# Designing a nanobody against a YolD-like protein

The target is a YolD-like family protein from the Terrabacteria group.

Target sequence: MSRGMKKFLPFASLKEQALFLAEMQQQKKRVEKPTLSEDQCAEINRVLSEYTGETVLIYYYNRGFIKTHQAKIKKIDTLYKRLVFTDLTVSFTNLLHIEII

Starting nanobody, numbered sequentially along the chain: DVQLQASGGGSVQAGGSLRLSCVASQNLSGPPYLGWYRQVPGSQRERVALIPETSTIYAGSVEGRFTISRDNAKNSIYLQMNNLKPEDSAVYYCRAFYYRLYWGQGTQVTVSS

This is the structural model for those sequences.
């Protein structure tokens, strides 16, 4: 005679619950993607064209939020229109501002 | 549109302190990333202190002497400037990034020897 097997309940970690709550709070502050002026675009182009390896601070749009990143640029990829960092890639269309720090 | 009003500038002898205030027309939490910049006439504005998402950034020349802070209840940011030097003399501007950059009116800081 076989006995019933124990059932395992799905694990729901405290980390998963914390991430869900953080996302709900961020949804209250979601913004539409900004449209850059000609002056804003020109400033970004100037900084990238003059780049010589400095650490930069960027502001970029990501899925309803404006985020920042501080790093040296690994590659300015004009073919695929993106900035490549060690742990992040940002499309030029999502780049809102860049400055040398 | 975000409007920023900076105040607290003035004259002080070297070694002295000043505290700058900047009041924003909108809540400073969320996307607005805040900072202080300064400009000597004839020069470009230079970064003094920023509060991005996760850390505070200072210009090397002011690190250890200046402290940026914010008070969300008052929609305000502050720059505490200690051990002031004559080279700190400039017009100080607060800045916010909210969809784009917004600048406040400047407040003059003058440090005499």
């Amino acid at each position: 005679m076989s006995r019933g097997m124990k059932k395992f309940l799905p694990f729901a970690s405290l980390k998963e619950q914390a991430l869900f709550l953080a996302e709900m709070q961020q949804q209250k502050k979601r913004v539409e993607k900004p449209t850059l002026s000609e002056d804003q675009c020109a400033e970004i182009n100037r900084v990238l064209s003059e780049y010589t390896g400095e650490t930069v601070l960027i502001y970029y749009y990501n899925r309803g939020f404006i985020k920042t990143h501080q790093a040296k640029i690994k590659k300015i990829d004009t073919l695929y229109k993106r900035l490549v960092f060690t742990d992040l890639t940002v499309s030029f269309t999502n780049l809102l501002h860049i400055e040398i720090i | 549109d975000v409007q920023l009003q900076a105040s607290g500038g003035g004259s002080v002898q070297a070694g002295g302190s000043l505290r700058l205030s900047c009041v924003a027309s909108q809540n400073l939490s969320g996307p607005p990333y805040l900072g202080w910049y300064r400009q000597v006439p004839g020069s470009q504005r230079e970064r003094v202190a920023l509060i991005p998402e996760t850390s505070t950034i200072y210009a090397g020349s002011v690190e250890g002497r200046f402290t940026i802070s914010r008070d969300n209840a008052k929609n305000s940011i502050y720059l505490q400037m200690n051990n002031l030097k004559p080279e700190d003399s400039a017009v100080y501007y607060c800045r916010a990034f909210y969809y784009r950059l917004y600048w406040g009116q400047g407040t003059q800081v003058t440090v005499s020897s």

All structures and binding outcomes here are computed predictions, not measurements.

## Variant 1

What does G30P/Y33F/F97E, spanning CDR1 and CDR3, do to the starting nanobody?

Result: Predicted affinity is lower, and no reliable binding arrangement emerges. Binder Y33 lay against target Y59, I66 and T68, and binder F97 against target Y59, L96 and H97, while G30 had no stable contact. A charge on this largely nonpolar surface could be costly, but the mutations cannot be judged separately.

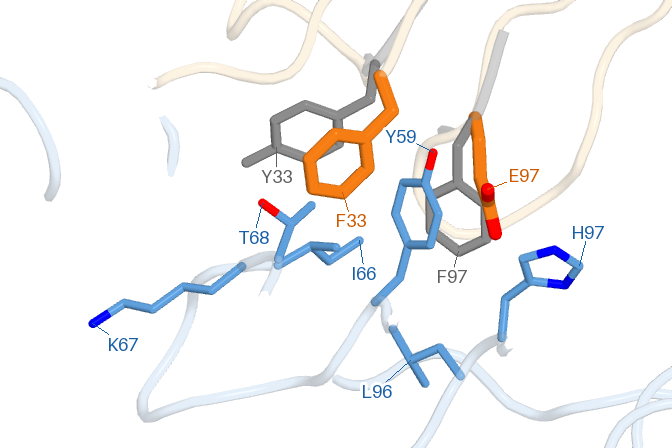
Y33F/F97E overlaid on the earlier pose near target Y59, I66 and H97, with old side chains gray, new ones orange and target residues blue. Dashes in these pictures mark polar contacts in a single prediction; the text follows the consensus of the predictions, so the two can differ.

## Variant 2

How does the CDR2 mutation E53D compare with the starting design?

Result: Predicted affinity is about the same. The shorter acid gives up contact with target K67 and only grazes T68, while binder P52 picks up target L57. The starting design stays.

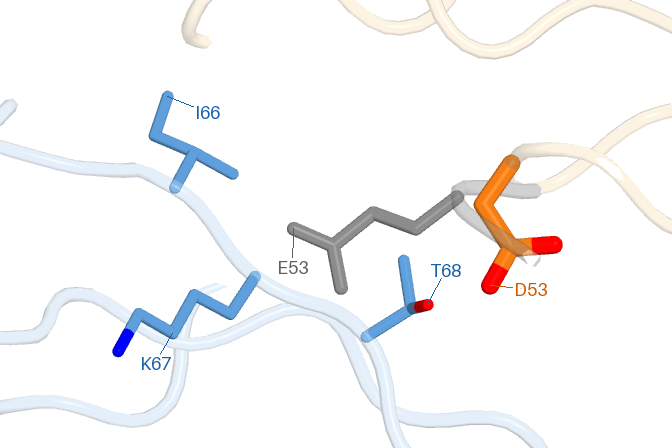
E53D beside target I66, K67 and T68.

## Variant 3

What follows from E53L/S55G in CDR2 together with Y99M in CDR3?

Result: The calculation disfavors the combination and cannot place it reliably. Originally, binder E53 touched target K67, S55 hydrogen-bonded to target Q70, and Y99 rested against target P34. Any of the three mutations could be responsible.

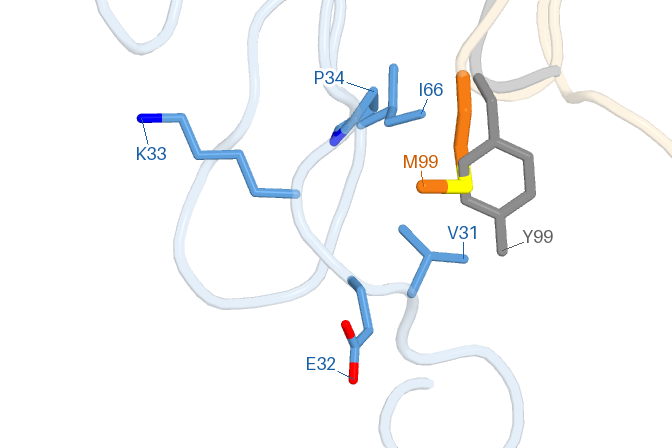
Y99M overlaid on the earlier pose near target V31 and P34.

## Variant 4

What happens with L101A in CDR3?

Result: This is a predicted loss, with an uncertain binding position. Binder L101 leaned against target H97, and alanine is probably too short to cover that ring.

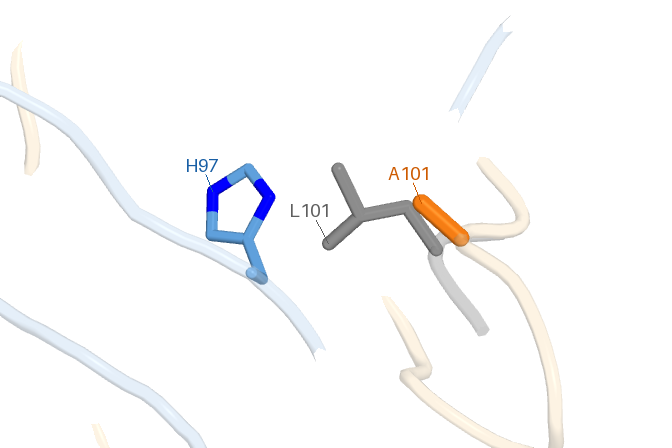
L101A beside target H97.

## Variant 5

How does E53W in CDR2 fare?

Result: Predicted affinity falls, and the complex becomes uncertain. A bulky indole replaces the flexible acid beside target K67. Since aspartate was tolerated, added bulk or lost charge may be the cause.

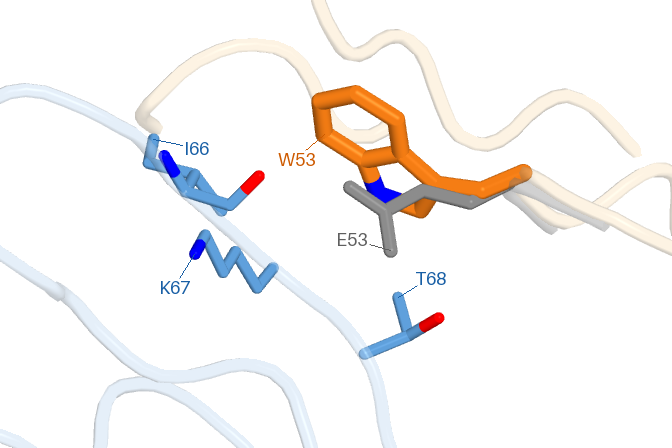
E53W overlaid on the earlier pose near target K67 and T68.

## Variant 6

What is the effect of R95S in CDR3?

Result: The calculation disfavors it and finds no dependable arrangement. Binder R95 formed a hydrogen bond to target Y59 and a salt bridge with target E99. Short, neutral serine probably cannot stand in for that long, charged side chain.

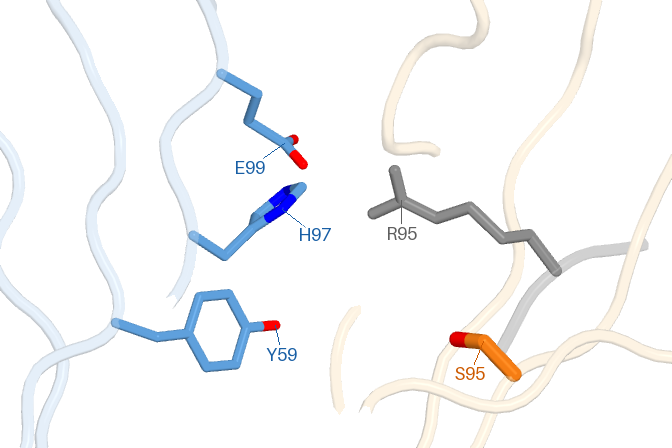
R95S near target Y59, H97 and E99.

## Variant 7

How does S29T/P52E/R95Y, with a mutation in each CDR, compare?

Result: Predicted affinity is lower, with no trustworthy pose. Binder S29 had no lasting contact, P52 sat against target T68, and R95 paired with target E99. Removing that charge is a plausible cause, although this variant does not isolate it.

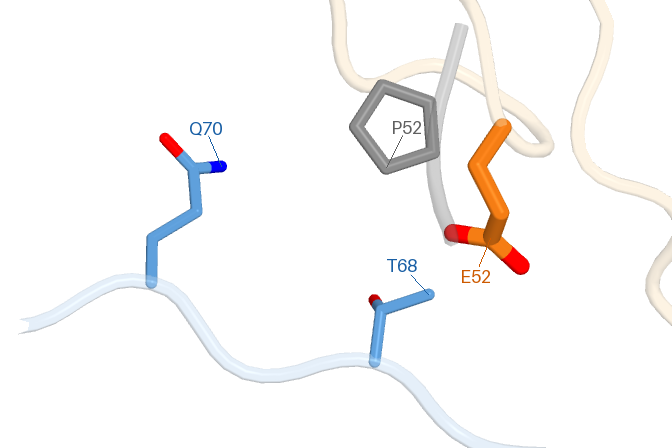
P52E overlaid on the earlier pose near target T68 and Q70.

## Variant 8

What does Y33S do in CDR1?

Result: It brings a predicted gain and becomes the best design so far. Tyrosine covered target Y59, I66 and T68 and hydrogen-bonded to the I66 backbone; serine instead touches and hydrogen-bonds to Y59. Binder P32 now also meets Y59, and framework R47 bonds to the target I100 backbone. The small polar side chain may let the nanobody settle more closely.

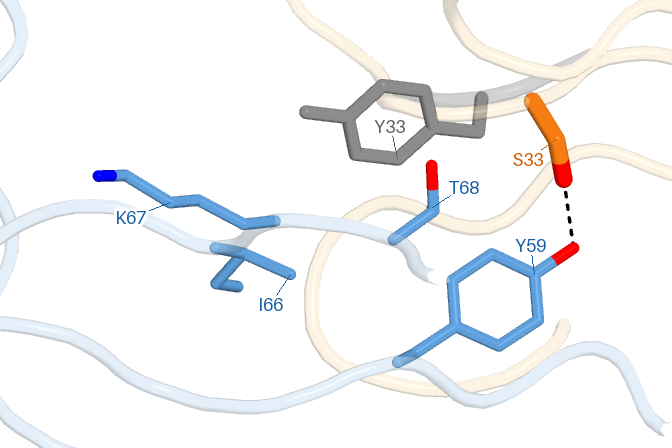
Y33S among target Y59, I66 and T68.

## Variant 9

With Y33S in place, how does F97T in CDR3 fare?

Result: The calculation disfavors it. Threonine keeps contact with target Y59 and H97 but loses I66. New hydrogen bonds link the binder's backbone to Y59, yet binder R95 loses its bond to Y59, and Y37 its bond to target E99. The phenyl ring may both fill this site and keep neighboring contacts aligned.

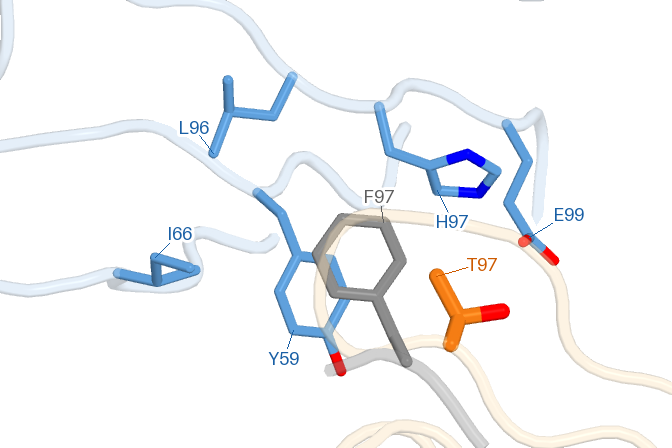
F97T near target Y59, I66 and H97.

## Variant 10

What comes of adding P52V in CDR2 to the Y33S design?

Result: Predicted affinity rises, and P52V is carried forward. In the Y33S design, proline touched target L57, whereas valine reaches both L57 and T68. Its branched, nonpolar side chain seems to fit these strand residues better.

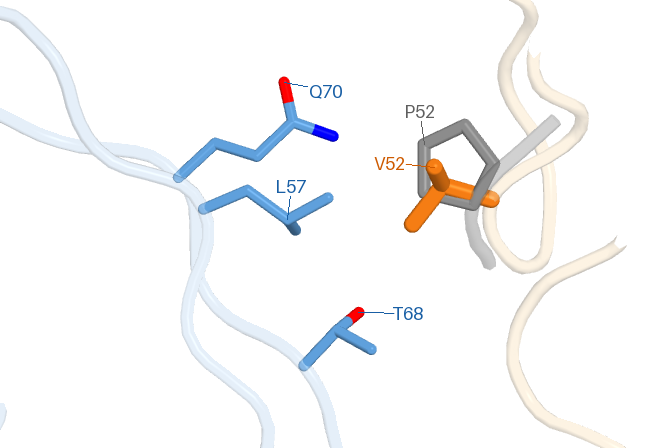
P52V beside target L57 and T68.

## Variant 11

How does S33V in CDR1 change the Y33S/P52V design?

Result: The predicted loss is large, and the binding position becomes uncertain. Valine lacks the hydroxyl that serine offered target Y59, and its branching may crowd the site. Tyrosine did yield a modelled interface here, so size alone is an unlikely explanation.

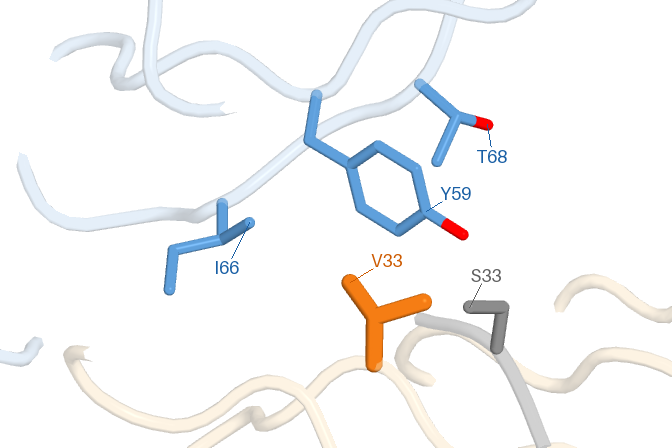
S33V near target Y59, I66 and T68.

## Variant 12

What does the CDR3 mutation F97A do to the best design so far?

Result: Predicted affinity is far lower, with no reliable placement. The binder's phenyl ring lay against target Y59, L96 and H97, and a methyl group probably leaves that space unfilled. This agrees with the predicted loss for threonine.

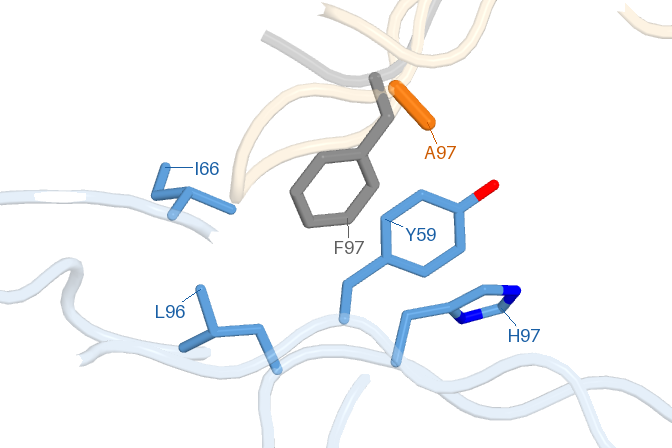
F97A overlaid on the earlier pose near target Y59, L96 and H97.

## Variant 13

How does E53D in CDR2 behave alongside Y33S/P52V?

Result: The calculation shows essentially no change, so E53 stays. In this design glutamate hydrogen-bonds to both the side chain and backbone of target T68. Aspartate keeps the side-chain bond, and binder Y99 gains contact with target V31. Either acid appears adequate.

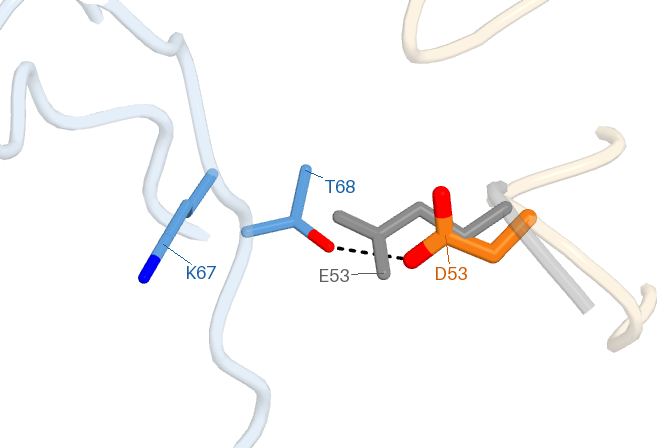
E53D beside target K67 and T68.

## Variant 14

What happens when R95Y in CDR3 is the only mutation made to the best design so far?

Result: It is strongly disfavored by the calculation. Tyrosine still hydrogen-bonds to target Y59, but the salt bridge with target E99 disappears. The nanobody shifts, and its P32 moves from target I66 to T68. Together with R95S, this suggests that the positive charge matters.

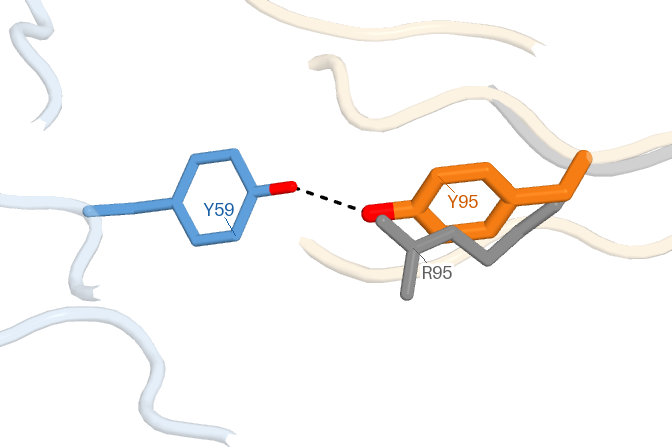
R95Y near target Y59, with the old binder overlaid on the new pose.

## Variant 15

What is the effect of Y99T in CDR3?

Result: The calculation favors it, and Y99T joins the best design so far. Both tyrosine and threonine rest against P34 in a target loop, so the contacts do not explain the predicted gain.

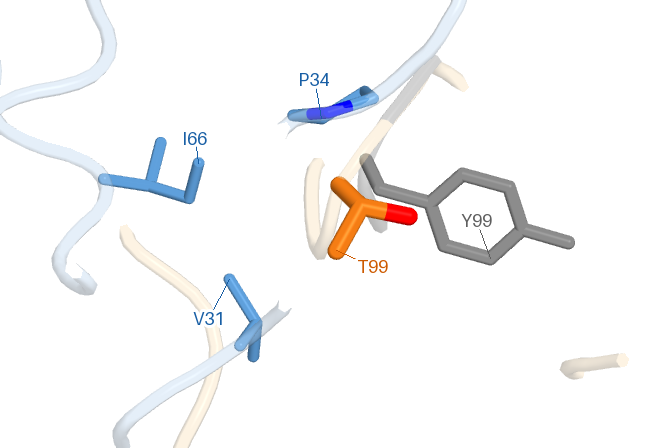
Y99T near target V31 and P34.

## Variant 16

How does L28I/G30D/P32A in CDR1 compare with the Y33S/P52V/Y99T design?

Result: Predicted affinity is higher, and all three mutations are kept. Binder position 28 has no stable contact before or after, while D30 brushes target K29, which glycine did not. A32 retains proline's contact with target Y59 but not I66, and binder E53 loses its bond to the target T68 backbone. Attraction between D30 and K29 might help, but the contacts offer no clear explanation and no mutation can be credited alone.

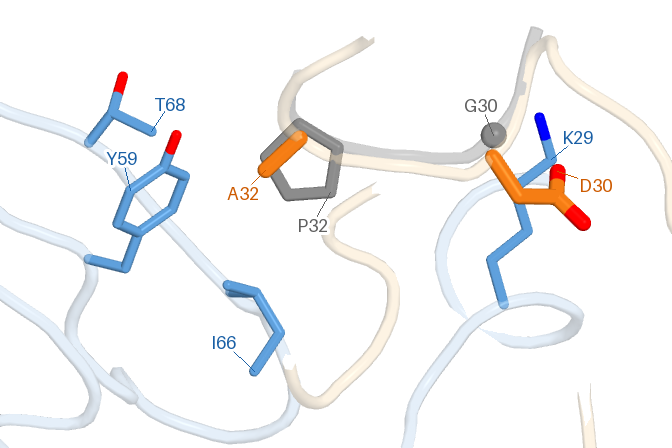
P32A and G30D near target K29, Y59 and I66.

## The final design

The best design overall carries L28I/G30D/P32A/Y33S/P52V/Y99T. Its interface is modelled with confidence, and its predicted affinity is far higher than at the start.

Final sequence: DVQLQASGGGSVQAGGSLRLSCVASQNISDPASLGWYRQVPGSQRERVALIVETSTIYAGSVEGRFTISRDNAKNSIYLQMNNLKPEDSAVYYCRAFYTRLYWGQGTQVTVSS

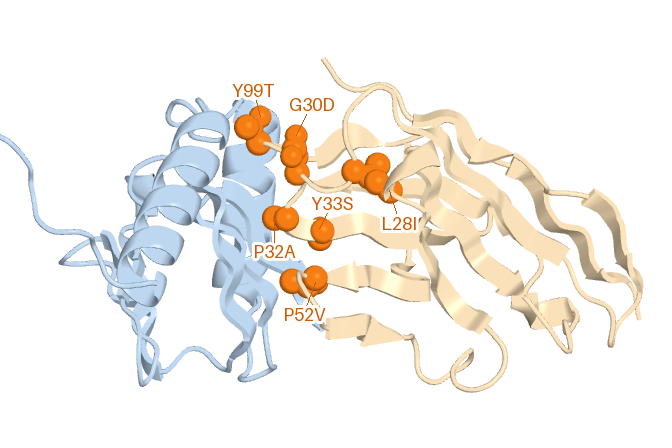
The final complex, with the target pale blue, the binder pale orange and the side chains that differ from the start as orange spheres.

## What this target wants from a binder

The predictions favor a binder that covers the target's strands around Y59 and pairs with its E99. Binder R95 does both, supplying a hydrogen bond and a salt bridge, and framework Y37 and R47 also engage target E99. A large hydrophobic ring at binder position 97 covers target Y59, I66, L96 and H97, with binder L101 also resting against H97.

At binder position 33, the calculation prefers small, polar serine facing target Y59. Nonpolar valine suits position 52 against target L57 and T68, and either acid serves at 53 beside T68. Threonine is preferred to tyrosine at binder position 99, near target V31, for reasons that remain unclear.

The predictions argue against removing the charge at binder position 95, shrinking F97 or L101, and placing valine at 33 or tryptophan at 53.